# Two Helices Against an HNH Domain: A Walk Along the Interface

## The target and its site

The target is an HNH domain-containing protein from bacteria; the sequence used here may be only one domain of it. HNH domains are best known from nucleases, enzymes that cut nucleic acids.

Target sequence: MPIKPEYRFFYPIDWPQLSEQIRFVRAKGACEQCGRPHGRIVLHLGDGRWWDAGAGQWRDGRGRGLRVQPSAVEIAAVIRTTKVFLATAHRNHDTSVNGDANLAAWCQRCHILHDGPEHRRRRHESRRRRRAIGDLFQGPYAPSG

The site combines a helix with neighboring strands. Along the helix, Ala72, Val73, Ile75, Ala76, Ala77 and Val78 offer a mostly small, nonpolar surface, which continues into Ile79 in the loop beyond. The strands add greasy and aromatic residues (Ile41, Leu43, Trp51, Trp58) and positive charge (Arg40, Arg80, Lys83). A binder therefore has both a nonpolar surface to cover and charges to answer.

The binder is an 82-residue minibinder that meets this site with its helices 1 and 3.

Starting binder: MSKAIRKILKKILKKFLAAADGSPEDQAEFIEDFEAMLKQMEASGGASDDDIEALKSFLDLLRSLLRQAEEDLEALRRARHQ

Predicted structure:
Amino acid sequence: MPIKPEYRFFYPIDWPQLSEQIRFVRAKGACEQCGRPHGRIVLHLGDGRWWDAGAGQWRDGRGRGLRVQPSAVEIAAVIRTTKVFLATAHRNHDTSVNGDANLAAWCQRCHILHDGPEHRRRRHESRRRRRAIGDLFQGPYAPSG
Amino acid sequence: MSKAIRKILKKILKKFLAAADGSPEDQAEFIEDFEAMLKQMEASGGASDDDIEALKSFLDLLRSLLRQAEEDLEALRRARHQ
């Protein structure tokens, strides 16, 4: 069965076992997009930047080290914490395609960002309906704006 | 609990920034006091493991901020002395 890696997993492995293999064997417990470690508490700024305590440096939402560190003032304004959990996602959004190349181990943020265009399309449709009602309140000087 | 820890982190960082008007030694002393408090919290068992992990990660962040402040001050002193 060495023809294609994705077909190797399709037949012999339940989804729970496949997901665990992707998250903890292939990905070694780190988000494959940003590097956030499963099961750990990370400090972050809400925009994808996070403190990699193990490396002693800030990283962006793609796991790259920052050239310019966030200032202490900026950190004080927005610092947040989250506990990181990896989930296995389908890159093409097709749950019937379960080969290794189509699977990714992603933290909550990266999973949400990947699902966001699809989820945003559904929400955008609902918001477009609500926005049509409330357009008078969306100017740059609206109550919060 | 994580909402409470967020507020605590913001307070601690604001106090750390206020110490920056003094000296790097004042900020270093603040960090040592924070580390001692964190060890006491951990030994007492009153804080969750997640909160302790967040605070330990934050301690490392404060040390990084202090190193940056020390480097910036040294660069400024060198620029003034030519």
């Amino acid at each position: 069965m060495p023809i294609k890696p994705e077909y190797r997993f399709f037949y012999p492995i339940d989804w729970p076992q496949l997901s665990e293999q992707i998250r903890f064997v292939r990905a070694k417990g780190a988000c494959e997009q940003c590097g956030r470690p499963h099961g750990r508490i990370v400090l972050h700024l809400g925009d994808g930047r996070w403190w990699d305590a193990g490396a002693g440096q800030w990283r962006d939402g793609r796991g790259r080290g920052l050239r310019v560190q966030p200032s202490a003032v900026e950190i004080a304004a927005v610092i947040r914490t989250t506990k990181v959990f990896l989930a296995t996602a389908h890159r093409n959004h097709d749950t019937s395609v379960n080969g290794d190349a189509n699977l990714a181990a992603w933290c909550q943020r990266c999973h949400i960002l990947h699902d966001g265009p699809e989820h945003r399309r559904r929400r955008h449709e609902s918001r477009r309906r609500r926005r049509a009602i409330g357009d008078l309140f969306q100017g740059p000087y609206a109550p919060s704006g | 609990m994580s909402k409470a820890i967020r507020k605590i982190l913001k307070k601690i960082l604001k106090k750390f920034l206020a110490a920056a008007d003094g000296s790097p030694e004042d900020q270093a002393e603040f960090i040592e006091d924070f580390e001692a408090m964190l060890k006491q919290m951990e030994a007492s068992g009153g804080a969750s493991d997640d909160d302790i992990e967040a605070l330990k990660s934050f301690l490392d962040l404060l040390r990084s901020l202090l190193r940056q402040a020390e480097e910036d001050l040294e660069a400024l002193r060198r620029a003034r002395h030519q």

Helix 1 lies along the target's helix through Leu9, Lys10, Leu13 and Leu17, with Arg6 near Arg80. Helix 3 faces the strands: Asp50 and Glu53 pair with Lys83 and Arg40, while Ser57, Phe58, Leu61 and Ser64 cover Leu43 and the tryptophans. Every structure and every effect on binding described here is computed by a model, a reasonable guess and not a measurement.

Each variant below is compared with the parent sequence, meaning the best design so far.

## The leading loop and helix 1

The first variant is S2K. Ser2 sits in the loop before helix 1 and has no steady contact with the target. S2K appears to have essentially no effect on binding to the target, so the parent sequence stays as it is. Lys2 finds no steady contact either, which probably explains the result: a charge placed away from the interface has little to act on.

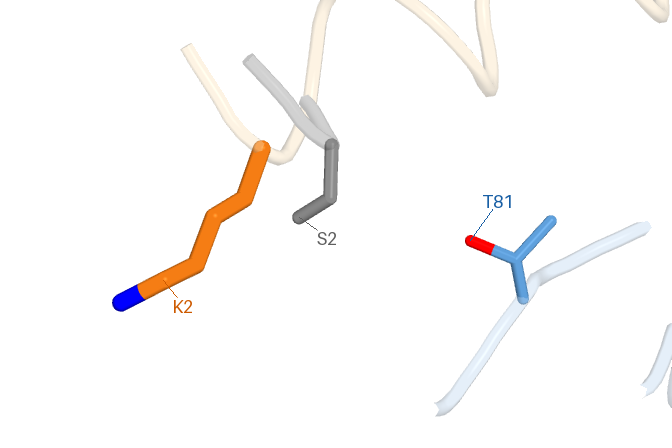
Close-up of S2K near the target's Thr81, with the old side chain in gray, the new one in orange and the target's residues in blue. The close-ups each come from a single predicted structure, whose polar contacts are dashed; some don't hold up in repeat predictions, and the text doesn't count them.

Next comes K10R + L17Q, both in helix 1. Lys10 hydrogen-bonds to the backbone of Ala77, and Leu17 lies against Ala72 and Val73. After K10R + L17Q, the binder is predicted to bind more loosely, and the parent sequence is kept. Arg10 now bonds to the backbone of Ala76, and Gln17 keeps Ala72 but gives up Val73. Elsewhere, Arg6 loses Arg80 and Leu65 loses Ala72. A polar glutamine is probably a poorer partner than leucine for this nonpolar patch, though the pair cannot be separated.

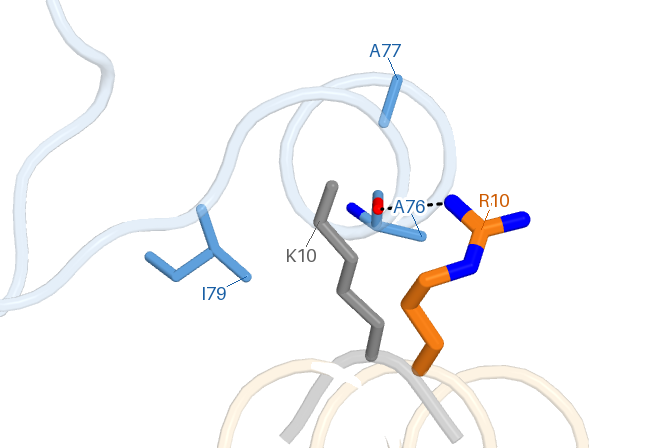
Close-up of K10R beside the target's Ala76, Ala77 and Ile79.

## Helix 3, from Lys83 to the tryptophans

The next variant spans both helices: I5M + L17F + D50Q + L61F. Ile5 only grazes Thr81, and Leu17 covers Ala72 and Val73. Asp50 forms a salt bridge with Lys83 and touches Ile41, while Leu61 sits among Leu43, Trp51, Trp58 and Ile75. Against the parent sequence, this variant is predicted to lose heavily on affinity, and it is dropped. The model no longer settles on a reliable placement, so no new contacts can be read. Losing the charge at position 50 may contribute, but four substitutions arrive together.

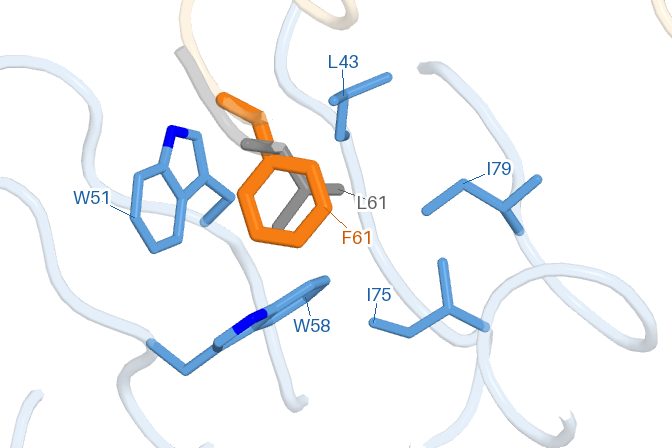
Close-up of L61F among the target's Leu43, Trp51, Trp58, Ile75 and Ile79.

D50H changes the partner of Lys83 and nothing else. As before, Asp50 makes a salt bridge with Lys83 and rests against Ile41. D50H appears to impair binding to the target severely, and the parent sequence stands. His50 still touches both residues and hydrogen-bonds to Lys83, but the salt bridge is gone. Histidine is mostly uncharged at neutral pH, so it probably cannot replace the acid's attraction for lysine.

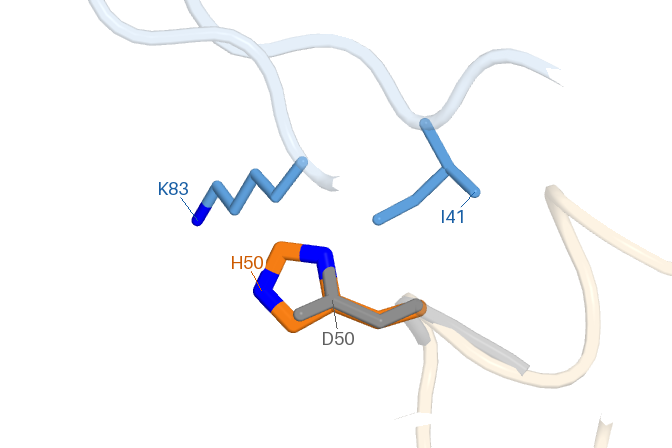
Close-up of D50H facing the target's Ile41 and Lys83.

## Around Arg80, and back across helix 3

R6N returns to helix 1. Arg6 lies against Arg80, placing two positive charges close together. After R6N, the binder is predicted to bind more tightly, and Asn6 is carried forward into a new parent sequence. Asn6 still rests against Arg80 and now hydrogen-bonds to Thr81, both to its side chain and to its backbone. Phe58 also reaches Ile79, while Lys10 loses its bond to the backbone of Ala77. Because R6N is a lone substitution, the predicted gain can be assigned to it; relief of like-charge repulsion, together with the new polar contacts, is a plausible cause.

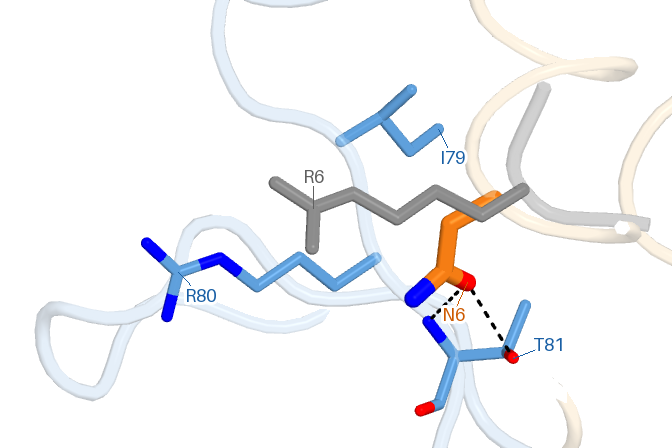
Close-up of R6N beside the target's Ile79, Arg80 and Thr81.

D50L + L61F changes two helix 3 positions. Asp50 holds its salt bridge with Lys83 and its contact with Ile41; Leu61 touches Leu43, Trp51 and Trp58. Against the parent sequence, the D50L + L61F variant is predicted to lose on affinity, and neither substitution is kept. The binder shifts in its modelled pose. Leu50 now lies against Arg40, and Phe61 touches Trp51, Trp58 and Ile75 but not Leu43. Leu9 and Leu13 gain Ile79 and Phe16 gains Ala72, while Lys10 loses Val78, Leu13 loses Ile75 and Glu53 loses its packing against Arg40. An uncharged leucine cannot pair with Lys83, a likely part of the problem.

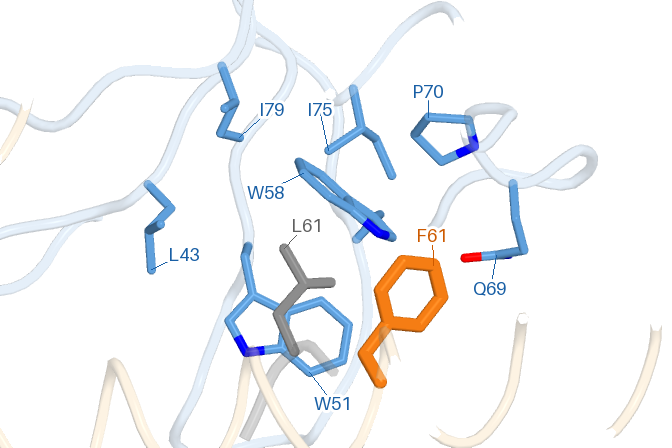
Close-up of L61F with the target's Leu43, Trp51, Trp58, Gln69, Pro70, Ile75 and Ile79.

The next variant is L9F + L13F + S57A + S64Y. Leu9 makes only light contact with Leu43, Ile79 and Thr81, Leu13 lies on Ile75 and Ala76, Ser57 meets Leu43, and Ser64 meets Trp51. L9F + L13F + S57A + S64Y appears to impair binding to the target, so the parent sequence stays. Yet the new residues make respectable contacts: Phe9 with Leu43 and Thr81, Phe13 with Ala72 as well as Ile75 and Ala76, Ala57 with Leu43, and Tyr64 with Trp51 plus a hydrogen bond to Gln69. Meanwhile Lys10 loses Val78 and Ile79, and Leu17 loses Val73. The bulkier aromatic rings may crowd their neighbors, but the contacts do not settle which substitution is responsible.

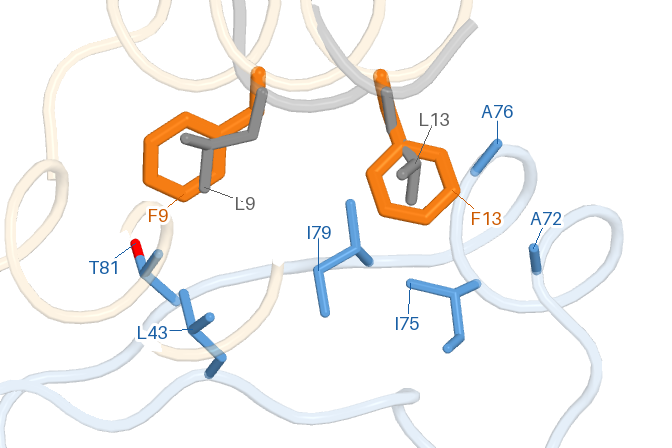
Close-up of L13F and L9F with the target's Leu43, Ala72, Ile75, Ala76, Ile79 and Thr81.

D50E + L65I makes two conservative changes in helix 3. Asp50 touches Ile41 and Lys83 and bridges to the latter; Leu65 rests on Ala72. After D50E + L65I, the binder is predicted to bind more loosely, and the parent sequence is retained. Glu50 keeps the salt bridge and Ile41 but no longer packs against Lys83, while Ile65 still covers Ala72. The longer acid may fit less well here even with its charge intact, although L65I cannot be excluded as a contributor.

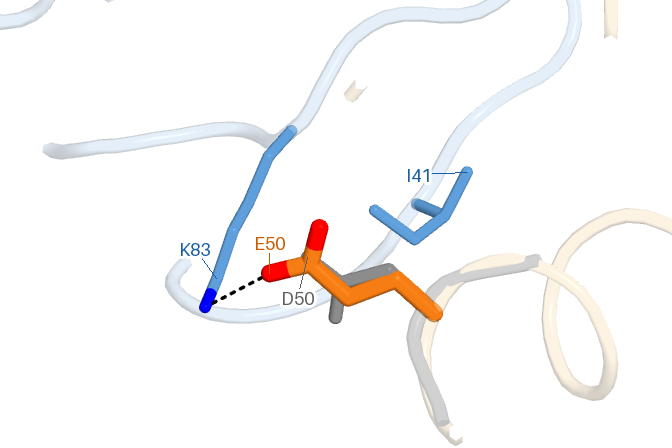
Close-up of D50E facing the target's Ile41 and Lys83.

Now L9N + K10D + D50E + A54H. Leu9 lightly touches Leu43, Ile79 and Thr81, Lys10 lies against Val78 and Ile79, Asp50 serves Lys83 and Ile41, and Ala54 skims Ile41, Leu43 and Thr81. Against the parent sequence, this variant is predicted to lose badly on affinity and is set aside. No trustworthy pose emerges, so its contacts cannot be described. Placing polar Asn9 and charged Asp10 near nonpolar Val78 and Ile79 is a plausible source of trouble, but the four effects remain tangled.

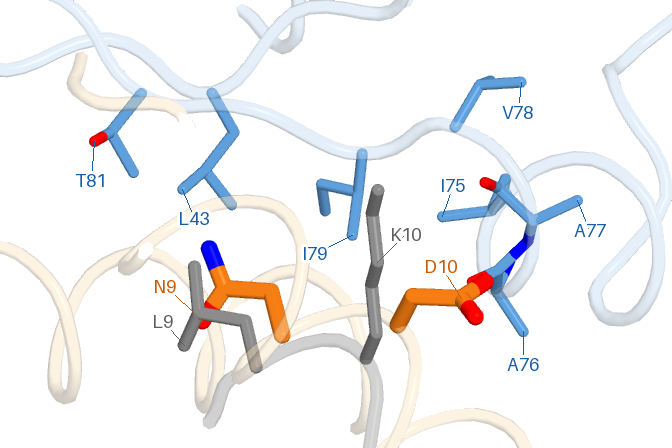
Close-up of K10D and L9N, laid onto the earlier design's pose, with the target's Leu43, Ile75, Ala76, Ala77, Val78, Ile79 and Thr81.

## Leu43 and the alanine-rich helix

L17V + S57V alters one residue on each helix. Leu17 covers Ala72 and Val73; Ser57 sits against Leu43. L17V + S57V appears to improve binding to the target, and both valines enter the new parent sequence. Val17 keeps Ala72 but loses Val73, while Val57 stays against Leu43. Valine gives Leu43 a more nonpolar neighbor than serine does, which may help, but the two substitutions are never separated.

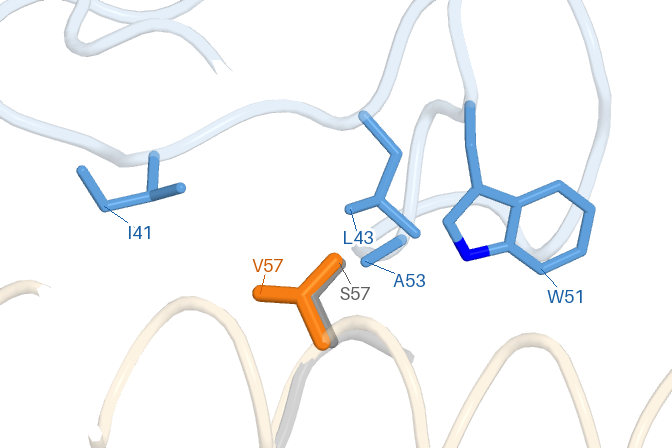
Close-up of S57V near the target's Ile41, Leu43, Trp51 and Ala53.

L13M follows alone. Leu13 lies on Ile75 and Ala76. After L13M, the binder is predicted to bind about as before, and the parent sequence is unchanged. Met13 adds Ala72 to those contacts, while Phe58 loses Ile79 and Leu65 loses Ala72. One nonpolar side chain replaces another, and the gains and losses may roughly cancel.

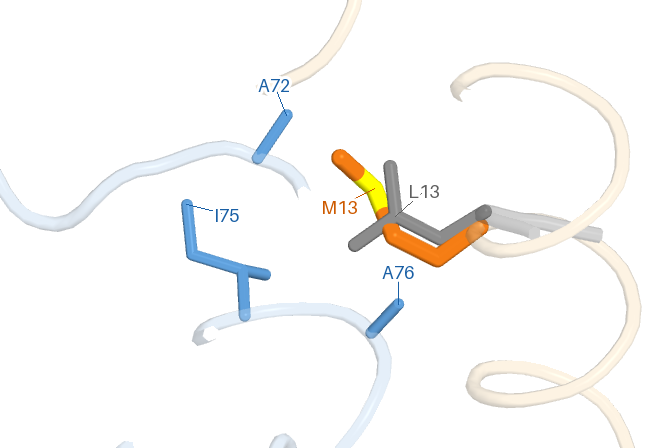
Close-up of L13M over the target's Ala72, Ile75 and Ala76.

F58I moves to helix 3, where Phe58 touches Leu43 and Ile79. Against the parent sequence, the F58I variant roughly ties on predicted affinity, and Phe58 remains. Ile58 keeps Leu43 but not Ile79, which Leu13 now reaches instead. The site seems to need nonpolar cover here more than an aromatic ring.

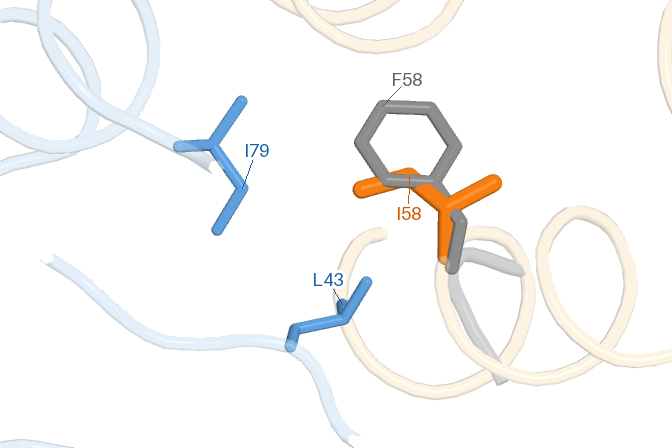
Close-up of F58I beside the target's Leu43 and Ile79.

L13M + V17I revisits helix 1. Leu13 covers Ile75 and Ala76, and Val17 covers Ala72. L13M + V17I appears to have little or no effect on binding to the target, so neither is adopted. Met13 again adds Ala72, and Ile17 regains Val73, but Phe58 loses Ile79 and Leu65 loses Ala72. These are swaps among nonpolar side chains, consistent with a small net change.

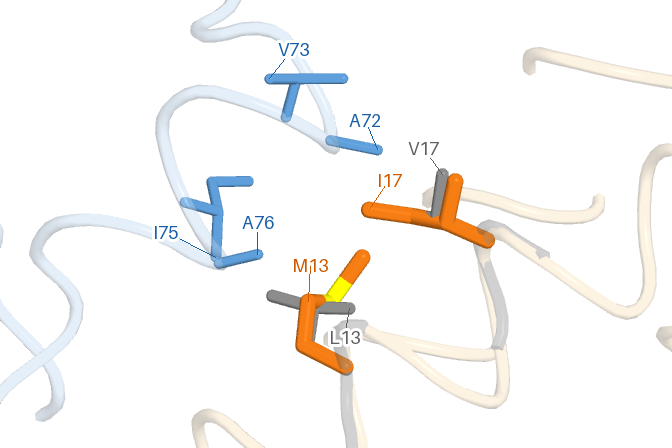
Close-up of L13M and V17I along the target's Ala72, Val73, Ile75 and Ala76.

K14R concerns a residue at the margin: Lys14 has only a slight contact with Ala76. After K14R, the binder is predicted to bind much as before, and Lys14 is kept. Arg14 has the same slight contact and the same positive charge, so little changes.

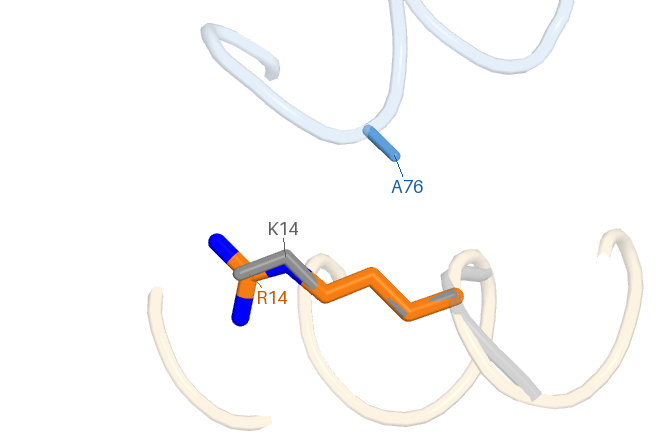
Close-up of K14R near the target's Ala76.

## The edge at Arg40, Ile41 and Thr81

L13Q + E53D pairs a helix 1 position with a helix 3 acid. Leu13 covers Ile75 and Ala76. Glu53 forms a salt bridge with Arg40, lies against Arg40 and Ile41, and hydrogen-bonds to the backbone of Ile41. Against the parent sequence, the L13Q + E53D variant is predicted to lose by a wide margin, and it is rejected. Gln13 shifts to Ile79, touching it and bonding to its backbone. Asp53 keeps the salt bridge and Ile41 but loses the backbone bond and its packing against Arg40. Asn6 also loses Arg80 and its bond to the backbone of Thr81, and Met1 loses Ile41. Phe16, Ala54 and Leu65 gain contacts with Ala72, Ile41 and Ile75, evidently without compensating. A polar side chain at 13 and a shorter acid at 53 are both plausible culprits.

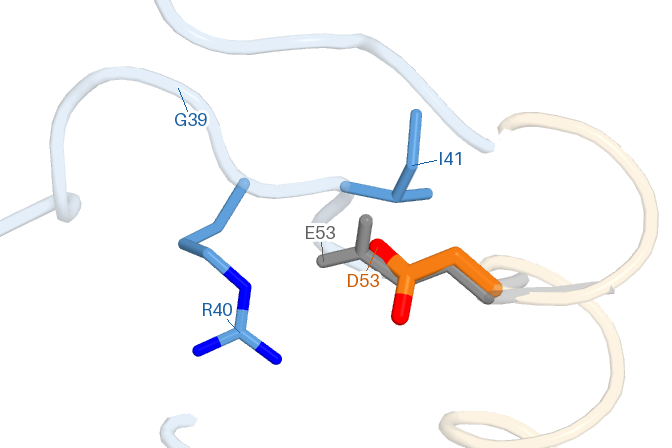
Close-up of E53D with the target's Gly39, Arg40 and Ile41.

M1G + A54E works at the same edge. Met1 lies against Ile41 and Thr81, and Ala54 brushes Ile41, Leu43 and Thr81. M1G + A54E appears to impair binding to the target strongly, leaving the parent sequence in place. Gly1 retains only a faint contact with Thr81. Glu54 settles against Ile41 and Thr81 and hydrogen-bonds to Thr81, but Asn6 loses Arg80 and Phe58 loses Ile79. Glycine has no side chain to replace methionine's nonpolar cover, which may matter; the contacts alone do not explain so large a drop.

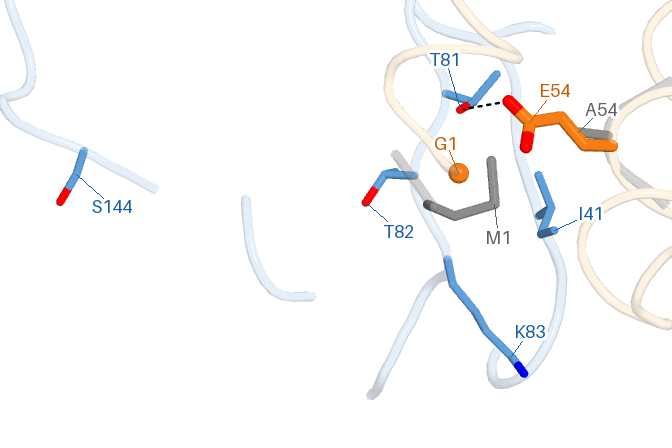
Close-up of M1G and A54E with the target's Ile41, Thr81, Thr82, Lys83 and Ser144.

## Ile79, Trp51 and the residues between

I8T + L9I + L13M + D60N combines three helix 1 substitutions with one in helix 3. Ile8 has no steady target contact, Leu9 lightly touches Leu43, Ile79 and Thr81, Leu13 covers Ile75 and Ala76, and Asp60 grazes Trp51. After I8T + L9I + L13M + D60N, the binder is predicted to bind more tightly, and all four substitutions join the parent sequence. Thr8 still has no steady contact. Ile9 rests on Ile79, Met13 adds Ala72, and Asn60 hydrogen-bonds to Trp51 and touches Ala53. Val17 regains Val73, while Leu65 loses Ala72. The firmer contacts at 9 and 60 may help, but no variant isolates them; L13M tied when tested alone.

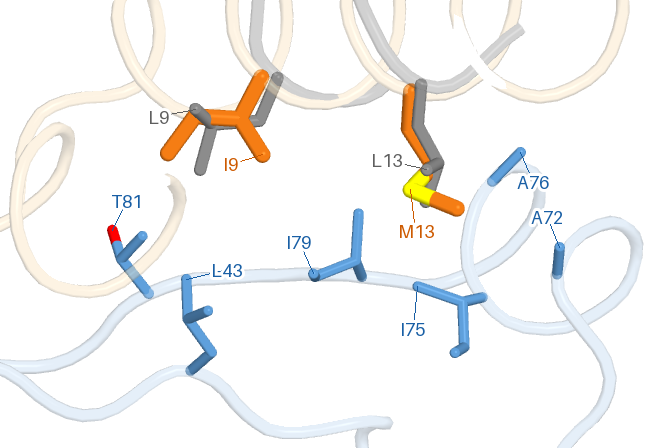
Close-up of L13M and L9I with the target's Leu43, Ala72, Ile75, Ala76, Ile79 and Thr81.

M41L + F58L touches helix 2 as well as helix 3. Met41 has no steady target contact, and Phe58 meets Leu43 and Ile79. Against the parent sequence, the M41L + F58L variant about ties on predicted affinity, and neither substitution is carried forward. Leu41 remains without steady contact, and Leu58 keeps only Leu43. Ile9 gains Leu43 and Met13 gains Ile79, so neighboring nonpolar residues may cover for the lost ring.

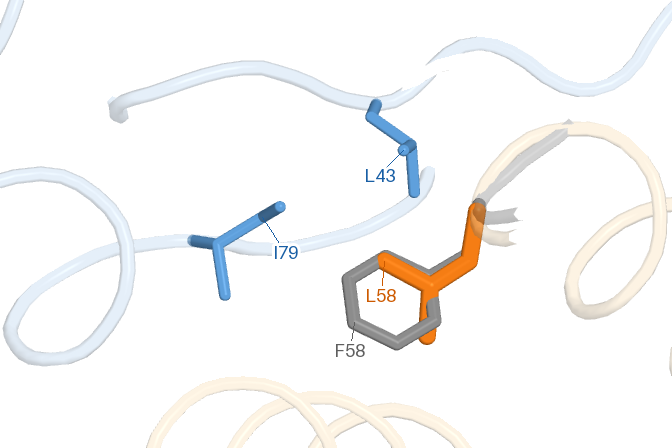
Close-up of F58L beside the target's Leu43 and Ile79.

The best design overall is therefore the parent sequence carrying R6N, I8T, L9I, L13M, L17V, S57V and D60N. It is predicted to bind far more tightly than the starting binder, with a confident modelled interface.

Final binder: MSKAINKTIKKIMKKFVAAADGSPEDQAEFIEDFEAMLKQMEASGGASDDDIEALKVFLNLLRSLLRQAEEDLEALRRARHQ

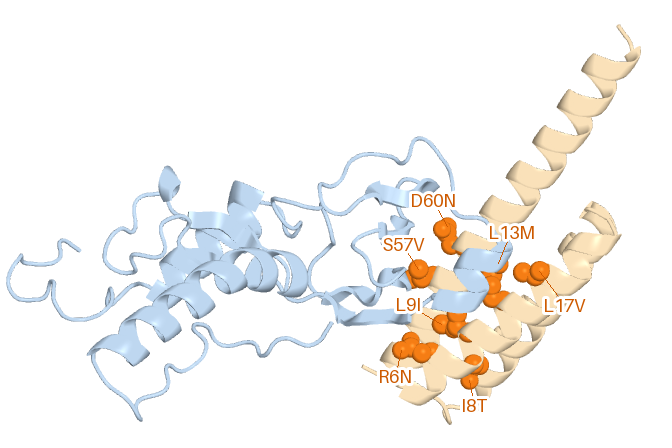
The whole final complex, with the target in pale blue, the binder in pale orange, and the side chains that differ from the start as orange spheres.

## What this target wants from a binder

On helix 3, the predictions favor aspartate at 50 to pair with Lys83. Histidine alone is predicted to be much worse, and glutamine, leucine and glutamate all appear in losing combinations. Charge matters, but so, it seems, does fit. Glutamate at 53 is the natural partner for Arg40 and Ile41; aspartate there was tried only alongside L13Q, so its own cost is uncertain.

On helix 1, asparagine at 6 is favored over arginine beside Arg80 and Thr81, the clearest single gain in the predictions. Positions 9, 13 and 17 call for nonpolar side chains of moderate size along the target's helix and Ile79. Leucine and methionine look interchangeable at 13, while polar or large aromatic replacements along this stretch appear only in losing combinations. Lysine at 10 is best left alone, with the same caveat.

Facing Leu43, valine at 57 belongs to a favorable pair, and position 58 seems to accept phenylalanine, isoleucine or leucine. Leucine at 61 suits the tryptophan pocket; phenylalanine was tried only with changes at 50. Asparagine at 60 is promising near Trp51, though unproven alone.

What to avoid, then, is positive charge at 6, loss of the acid at 50, and polar groups against the nonpolar helix. Keeping Met1 and the small Ala54 also looks prudent. Positions 2 and 14, at the margins, offer little leverage.